How does an antibody grip a small protein whose surface offers more charge than grease? On alpha-toxin Cn12, from the scorpion Centruroides noxius, the site centres on a helix bearing lysines, a glutamate and a histidine. The surrounding loops add an aspartate, a phenylalanine and exposed backbone. A binder has to replace the water around these polar groups while making the most of a limited nonpolar surface.

The target sequence: RDGYPLASNGCKFGCSGLGENNPTCNHVCEKKAGSDYGYCYAWTCYCEHVAEGTVLWGDSGTGPCRS

The starting antibody Fv: VH: EVQLVESGGGLVQPGGSLRLSCAASGFTFSDYNMNWVRQAPGKGLEWVGEIKSKRYGYTTHYAESVKGRFTISRDDSKNSLYLQMNSLKTEDTAVYYCARIQKELDSEGYYYYYFDPWGQGTTVTVSS VL: DIVMTQTPLSLSVTPGQPASISCKSSQSLTYGDLPADLNWVLQKPGQSPQRLIYEGSNRFSGVPDRFSGSGSGTDFTLKISRVEAEDVGVYYCMQDRYLPTFGQGTKLEIK

Structure prediction before any mutation:
């Protein structure tokens, strides 16, 4: 499945830069979602092909973003 | 037992071509990203390139030093990884290793990636 | 490409004494709350490389606790508290923040 991975504070990962080949979001997706592809959408990293069991924004039991 | 065995190394003149093979066994080859890493005589390790698994569309990436000259491919039905080397230069002389990319979770829920296993290497010599 | 610079390039150490290897990257290997994208590997004489440290400071299973990694940003260190004969080989730092690159290697010898 696809979606926004969450940092330890419950917030999405911020990003800048546009386009599908975003190295920062690819790396965020590798490290947090176990995937190899991500892009920056609406200033946050979106991941594709997320590993099974990865928690994504909007999943049940996810707390509010605490900044 | 997880194993990788490289073959196809040899002596070739500058401007020549050579194709290396890496035979995999002991794991589901199609599930893993695969890499080539080389080591020139008396020198350090240099990453050459990668090919992603089937899940990630077999996408390839290359070190700048080999881009446009080397092509990585795989045949999942034969559990084999390949490196096609064209327009060889003397600085391509090295032992070439294939390596599997392992992925694991740390205690904080982050993935980390590492080469495991490495093959034994195959030697390519580019000289006149 | 991220350039990885190791110092020293060679060490000669009396058994039982400590050793320290520095690795500097041309760009930061830390981002947000992600662990450091720095790894250490060892290549013993006549062998393929083997894993030592991931995420800057974590030992792989089977790596003795005399090995420790530290650092953040662009500056990282591998320490061996008491060098043993089996520690001989070439130590590489390697970054995987982007396409992987290795340091030049540090050759550890027993004197």
């Amino acid at each position: 499945r696809d979606g926004y991975p969450l940092a330890s504070n419950g917030c999405k990962f911020g990003c800048s830069g546009l386009g599908e080949n975003n190295p920062t979001c690819n790396h965020v997706c590798e490290k947090k979602a176990g995937s190899d592809y991500g892009y920056c959408y609406a200033w946050t990293c979106y991941c594709e092909h997320v590993a099974e069991g990865t928690v994504l924004w909007g999943d049940s039991g996810t707390g509010p973003c605490r900044s | 037992e997880v194993q990788l065995v490289e073959s196809g190394g040899g002596l070739v003149q500058p401007g020549g071509s050579l194709r290396l093979s890496c035979a995999a066994s002991g794991f589901t080859f199609s599930d893993y990203n695969m890499n080539w890493v080389r080591q020139a005589p008396g020198k350090g390790l240099e990453w050459v390139g990668e090919i992603k698994s089937k899940r990630y569309g077999y996408t390839t990436h290359y070190a700048e030093s080999v881009k446009g000259r080397f092509t990585i491919s795989r045949d999942d039905s034969k559990n084999s990884l390949y490196l096609q080397m064209n327009s060889l230069k003397t600085e391509d002389t090295a032992v070439y290793y294939c390596a599997r990319i392992q992925k694991e979770l740390d205690s904080e829920g982050y993935y980390y990636y590492y080469f495991d296993p490495w093959g034994q290497g195959t030697t390519v010599t580019v000289s006149s | 490409d991220i350039v990885m610079t190791q110092t020293p390039l060679s060490l000669s150490v009396t058994p039982g004494q400590p050793a320290s290897i520095s690795c500097k990257s041309s760009q930061s290997l830390t981002y947000g709350d992600l662990p450091a994208d720095l790894n250490w590997v060892l290549q013993k004489p006549g062998q393929s490389p083997q894993r030592l440290i991931y995420e800057g400071s974590n030992r792989f299973s089977g790596v003795p606790d005399r090995f420790s990694g530290s650092g953040s940003g662009t500056d990282f260190t591998l320490k061996i508290s008491r060098v043993e004969a089996e520690d001989v080989g070439v130590y590489y730092c390697m970054q995987d923040r982007y396409l992987p690159t290795f340091g030049q290697g540090t050759k550890l010898e027993i004197k």

Residues are numbered sequentially along each chain, not by an antibody scheme. All structures and effects on binding here come from computer predictions, and none is measured. Each mutant is built on and compared with the template, the best design so far.

## Mutant 1: Two new hydroxyls

Heavy-chain Ile101 to Thr and light-chain Gly32 to Ser have a neutral predicted effect, so the template stays. Heavy-chain position 101 makes no lasting contact with the toxin in either form, and the new serine only grazes target Phe13. Elsewhere, heavy-chain Lys52 trades its salt bridge with target Glu30 for one with Asp36.

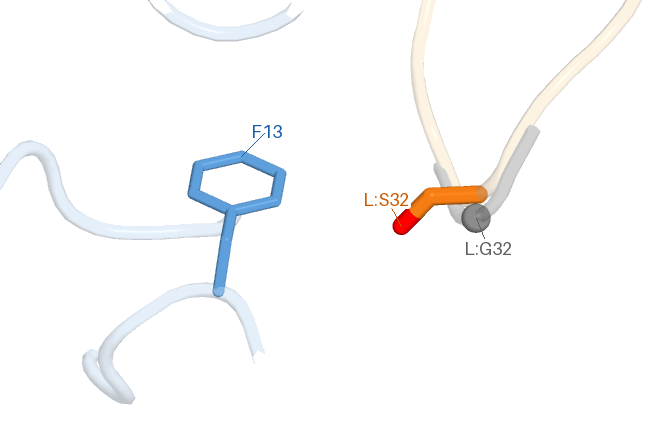
Light-chain Gly32 to Ser beside target Phe13, with the old residue gray, the new one orange and the target blue. The close-ups each come from a single predicted structure, whose polar contacts are dashed; only those that persist from model to model count as bonds in the text.

## Mutant 2: Charges in CDR-H3

For heavy-chain Gln102 to Glu and Leu105 to Lys, the predicted effect is negative, and both are dropped. Neither position engages the toxin before or after, so the cost is presumably indirect. Heavy-chain Tyr111 loses its contact with target Lys32, and heavy-chain Lys52 its salt bridge with target Glu30.

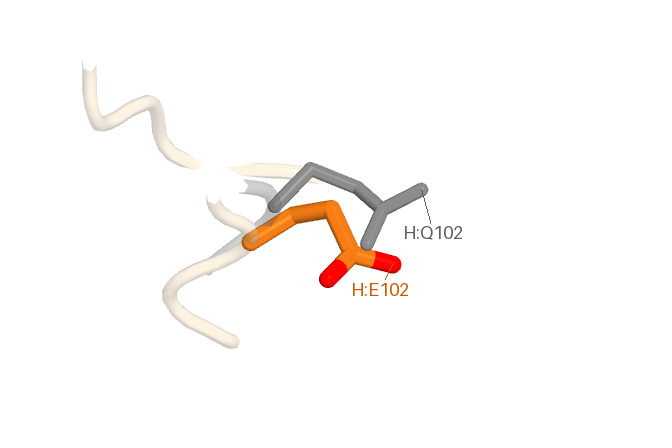
Heavy-chain Gln102 to Glu, with no target residue near enough to draw.

## Mutant 3: Tyrosine out, tyrosine in

Heavy-chain Tyr56 to Arg with light-chain Gly32 to Tyr gives a positive predicted effect and becomes the template. In CDR-H2, the arginine keeps the hydrogen bond to the target's Gly34 backbone, gives up packing against Ser35 and His49, and forms a salt bridge with Asp36. In CDR-L1, where glycine made no stable contact, the tyrosine lies against target Phe13 and Gly14 and hydrogen-bonds to the latter's backbone. Either the charge pairing or the added surface could explain the gain.

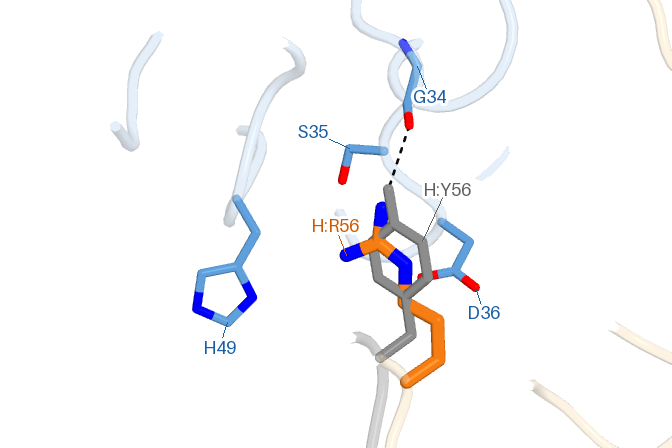
Heavy-chain Tyr56 to Arg, with target Gly34, Ser35, Asp36 and His49.

## Mutant 4: Nonpolar choices in CDR-L1

Light-chain Tyr31 to Phe and Leu34 to Met leave the prediction about level and are not kept. Phenylalanine still rests on target Thr24 and Val28 but lacks the hydroxyl to bond with the Gly14 backbone, suggesting that this bond is dispensable. Methionine stays against target Phe13 and Lys31 while exchanging Val28 for His27.

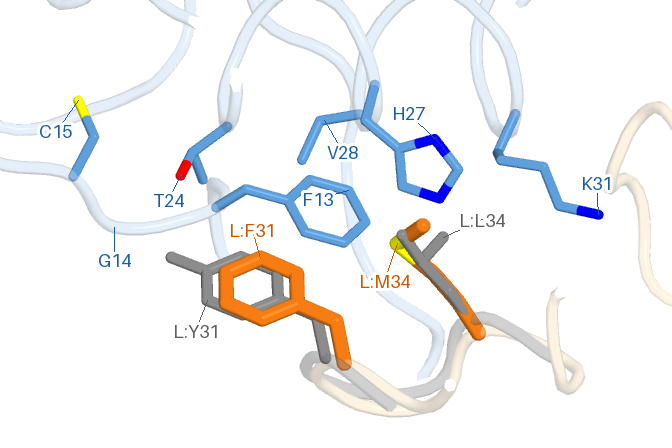
Light-chain Tyr31 to Phe and Leu34 to Met, near target Phe13, Gly14, Thr24, His27, Val28 and Lys31.

## Mutant 5: A shift in net charge

The predicted effect of heavy-chain Tyr112 to Asp plus light-chain Arg97 to Gln is negative. Their own contacts hardly change: aspartate, like tyrosine, only brushes target Lys31, and glutamine keeps arginine's packing and backbone hydrogen bond with target His27. However, target Lys31 loses its salt bridge to light-chain Glu55 and a hydrogen bond to the backbone of heavy-chain Tyr111. The template stands.

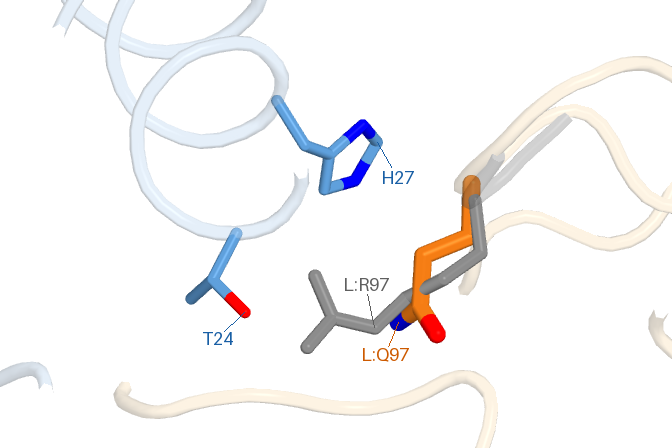
Light-chain Arg97 to Gln, beside target Thr24 and His27.

## Mutant 6: Replacing two rings

Pairing heavy-chain Tyr112 to Asp with light-chain Tyr98 to Thr also has a negative predicted effect, and neither is kept. Threonine loses the ring's contact with target Pro23, and target Lys31 sheds the same bonds as in mutant 5, despite gaining a salt bridge to light-chain Asp37. The repetition suggests that the shared aspartate disturbs the lysine's surroundings, although it is never tested alone.

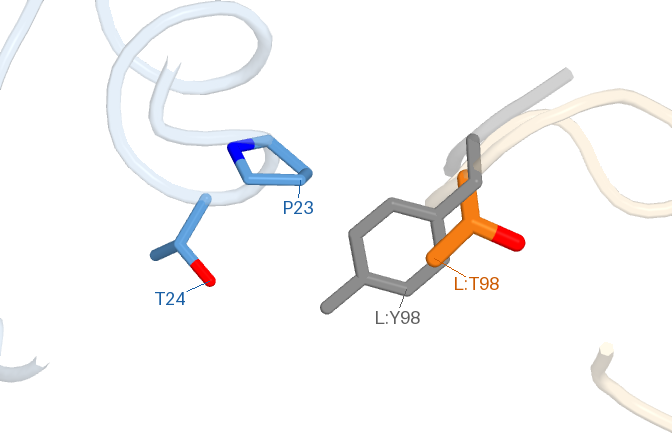
Light-chain Tyr98 to Thr, next to target Pro23 and Thr24.

## Mutant 7: Tryptophan and leucine

Heavy-chain Tyr110 to Trp and light-chain Arg97 to Leu come out negative in the prediction and are discarded. The larger ring keeps its contact with target Lys32 and also reaches Phe13, while leucine preserves the contacts with target His27. Hydrogen bonds lost elsewhere, from heavy-chain Tyr111 to target Lys31 and from light-chain Tyr31 to target Gly14, may offset the extra packing.

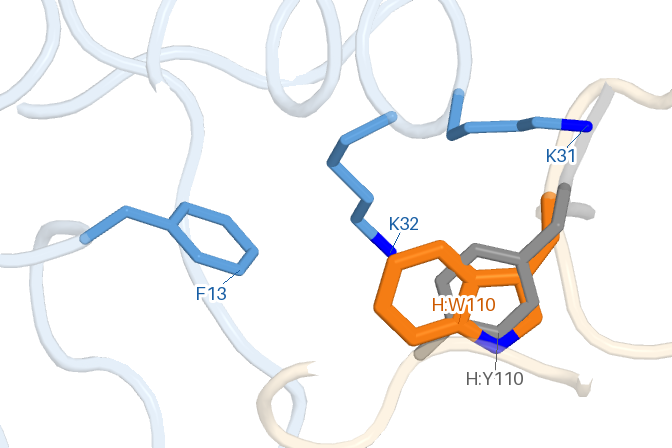
Heavy-chain Tyr110 to Trp, among target Phe13, Lys31 and Lys32.

## Mutant 8: Phenylalanine and leucine

With heavy-chain Tyr111 to Phe and light-chain Arg97 to Leu, the predicted effect is again negative, leaving the template in place. Phenylalanine retains the backbone hydrogen bonds with target Lys31 and extends its packing to Lys32 and Ala51. Leucine still touches target His27, but its backbone no longer bonds to it. These contacts do not clearly explain the decline.

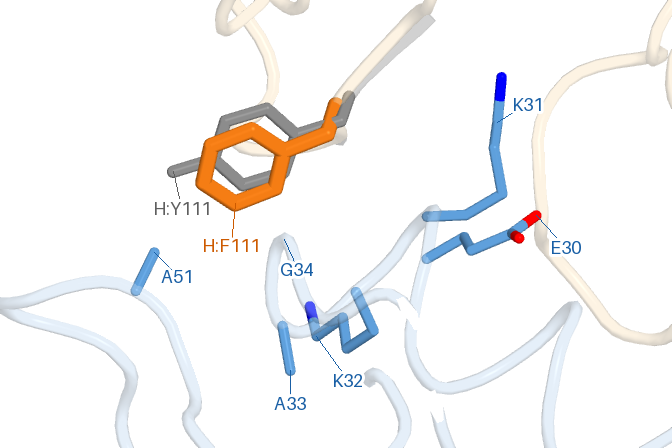
Heavy-chain Tyr111 to Phe, with target Glu30 through Gly34 and Ala51.

## Mutant 9: Methionine and leucine

Light-chain Leu34 to Met and Arg97 to Leu have a negative predicted effect and are set aside. Both positions keep their contacts, though light-chain Tyr31 lets go of target Gly14 and Val28. Every mutant lacking light-chain Arg97 has so far fared worse, hinting that its charge or length matters in a way the contacts do not show.

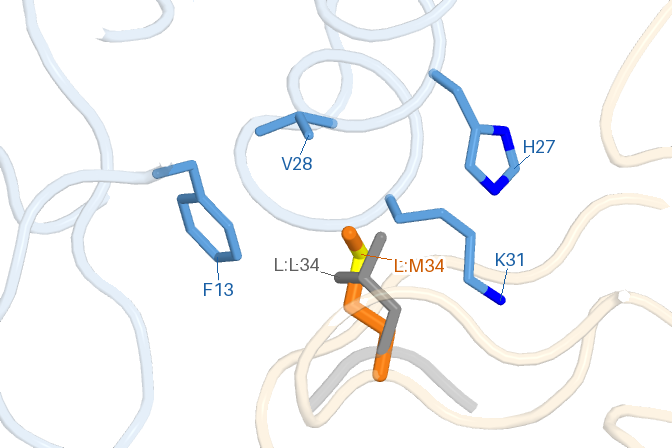
Light-chain Leu34 to Met, facing target Phe13, His27, Val28 and Lys31.

## Mutant 10: An amide for a ring

Heavy-chain Tyr111 to Gln with light-chain Leu34 to Met is predicted to be neutral, and the template is unchanged. Methionine reproduces leucine's contacts. Glutamine loses the packing on target Ala33 and Gly34 but keeps the main-chain hydrogen bonds with Lys31, which need no particular side chain. The salt bridge from light-chain Glu55 to target Lys31 also disappears, so its loss alone seems insufficient to explain mutants 5 and 6.

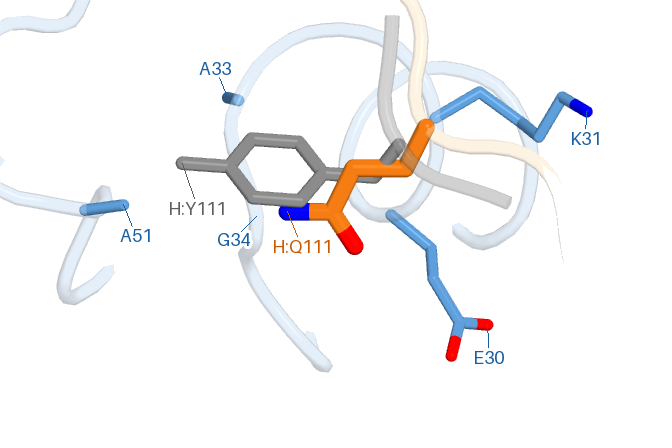
Heavy-chain Tyr111 to Gln, near target Glu30, Lys31, Ala33, Gly34 and Ala51.

## Mutant 11: Removing two hydroxyls

The prediction scarcely moves for heavy-chain Tyr110 to Phe and light-chain Tyr31 to Phe, so neither is adopted. The heavy-chain ring still leans on target Lys32, and the light-chain ring on target Thr24 and Val28. As in mutant 4, the hydrogen bond to target Gly14 goes without evident cost.

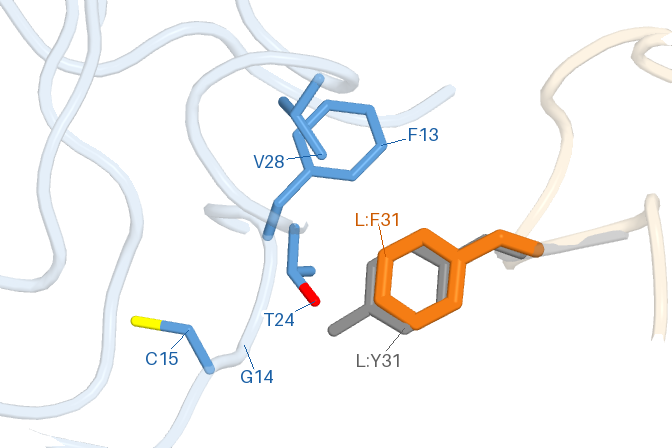
Light-chain Tyr31 to Phe, with target Phe13, Gly14, Cys15, Thr24 and Val28.

## Mutant 12: Neighbours in CDR-L1

Light-chain Tyr32 to Ile and Asp33 to His produce a negative predicted effect and are dropped. Isoleucine loses the tyrosine's whole hold on target Phe13 and Gly14. Histidine still touches target Ala7 but lacks aspartate's hydrogen bonds to the side chain and backbone of Ser8. A looser grip on these toxin loops is the likely cause, though the cost cannot be divided between the substitutions.

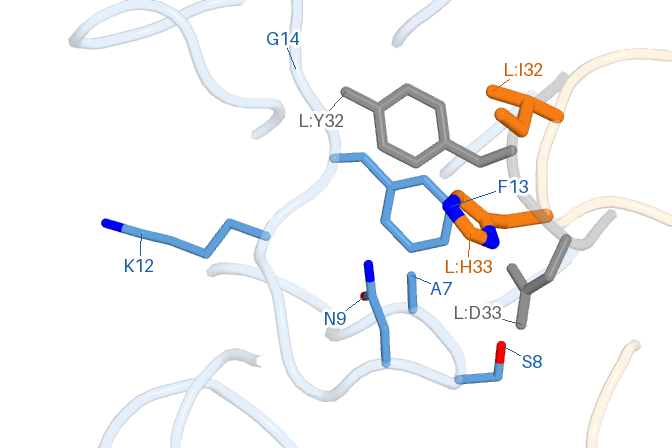
Light-chain Tyr32 to Ile and Asp33 to His, near target Ala7, Ser8, Phe13 and Gly14.

## Mutant 13: Removing opposite charges

For light-chain Asp37 to Tyr with Arg97 to Leu, the predicted effect is neutral, and the template stays. Aspartate's hydrogen bond to target His27 gives way to tyrosine packing against Lys31, while leucine touches target His27 without the backbone bond. The arginine is therefore replaceable in this setting, perhaps because removing an acid alongside it preserves the charge balance.

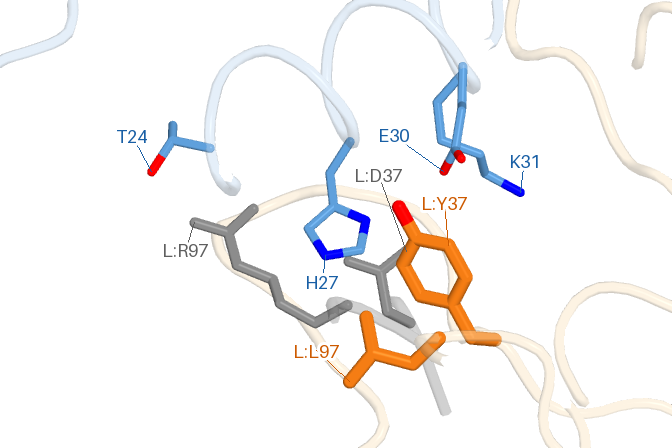
Light-chain Asp37 to Tyr and Arg97 to Leu, around target Thr24, His27, Glu30 and Lys31.

## Mutant 14: Two smaller side chains

Heavy-chain Arg55 to Lys and light-chain Tyr31 to Ser have a positive predicted effect, making this the new template. Both actually give up contacts. Lysine loses a faint touch on target His49, and serine leaves target Gly14, Thr24 and Val28, merely skimming His27. The gains lie elsewhere: heavy-chain Arg56 bonds to the target's His49 backbone, and heavy-chain Tyr111 meets target Lys32 and Ala51. Less bulk may let the antibody settle more favorably.

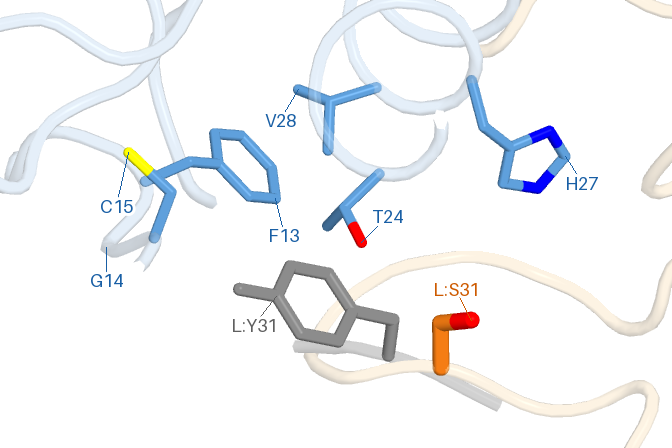
Light-chain Tyr31 to Ser, near target Phe13, Gly14, Thr24, His27 and Val28.

## Mutant 15: Revisiting CDR-H2

Heavy-chain Arg56 to Tyr, together with light-chain Asp96 to Ser, is negative in the prediction and is not retained. The restored tyrosine lies against target Asp36, Tyr37 and His49 and bonds to the Asp36 backbone, but cannot form arginine's salt bridge. Light-chain position 96 only shifts a glancing contact from target His27 to Glu30. Alongside mutant 3, this suggests that the salt bridge matters, though neither mutant isolates it.

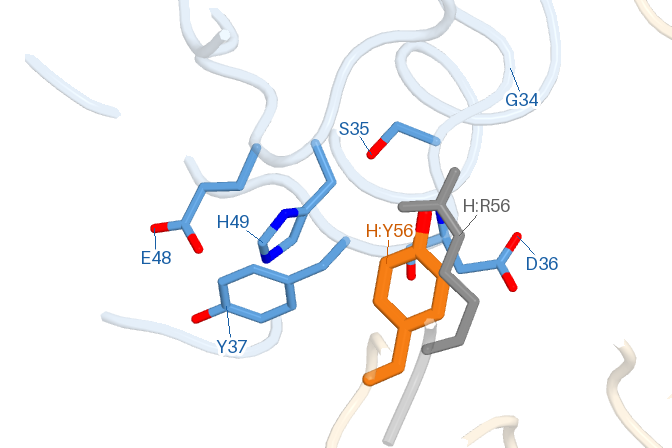
Heavy-chain Arg56 to Tyr, with target Gly34 through Tyr37, Glu48 and His49.

## Mutant 16: Arginine and methionine

The predicted effect of heavy-chain Lys103 to Arg with light-chain Leu34 to Met is positive, and both enter the template. Arginine keeps the hydrogen bond to the target's Gly34 backbone and now also packs there, as a flat guanidinium group is suited to do. Methionine holds target Phe13, Val28 and Lys31 but releases Lys32, which gains a bond to the backbone of heavy-chain Gly109. Methionine accompanies no earlier gain, which points toward the arginine, but the template has since changed and either could contribute.

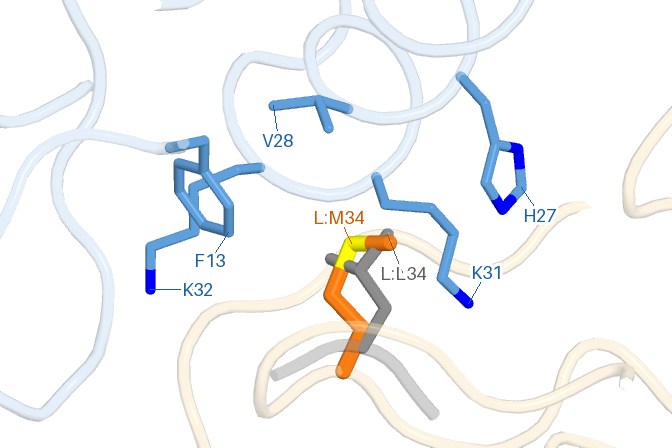
Light-chain Leu34 to Met, among target Phe13, His27, Val28, Lys31 and Lys32.

## What Cn12 wants from a binder

Mutant 16 is the best design overall: VH: EVQLVESGGGLVQPGGSLRLSCAASGFTFSDYNMNWVRQAPGKGLEWVGEIKSKKRGYTTHYAESVKGRFTISRDDSKNSLYLQMNSLKTEDTAVYYCARIQRELDSEGYYYYYFDPWGQGTTVTVSS VL: DIVMTQTPLSLSVTPGQPASISCKSSQSLTSYDMPADLNWVLQKPGQSPQRLIYEGSNRFSGVPDRFSGSGSGTDFTLKISRVEAEDVGVYYCMQDRYLPTFGQGTKLEIK

It carries heavy-chain Arg55 to Lys, Tyr56 to Arg and Lys103 to Arg, with light-chain Tyr31 to Ser, Gly32 to Tyr and Leu34 to Met. Its predicted binding is far better than that of the starting design, though confidence in the modelled interface is only moderate.

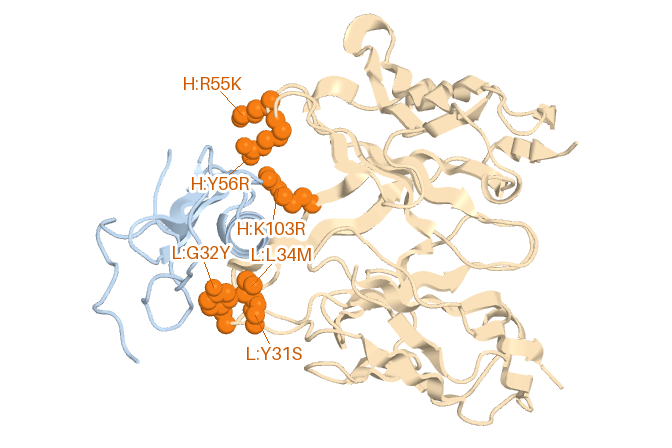
The final complex, with the target pale blue, the binder pale orange and side chains that differ from the start as orange spheres.

On the heavy chain, the predictions favor arginines at positions 56 and 103, both bonding to the target's Gly34 backbone and the first also pairing with Asp36. Heavy-chain position 111 holds target Lys31 through its backbone and appears to tolerate glutamine. Heavy-chain rings at 110 and 113 lie along the target's Lys32 and Glu30.

On the light chain, they favor tyrosine at 32 against target Phe13 and Gly14, a small neighbour at 31, and aspartate at 33 to bond with target Ser8. Light-chain position 34 suits methionine or leucine, covering the patch formed by target Phe13, Val28 and Lys31.

The predictions argue against aspartate at heavy-chain 112, the added charges at heavy-chain 102 and 105, shrinking light-chain Tyr98, and replacing light-chain Arg97 without a compensating change. Because all substitutions come in pairs, these preferences are inferences. Overall, the favored binder matches the toxin's charges and exposed backbone with polar partners and places rings selectively, since extra packing alone does not reliably improve the prediction.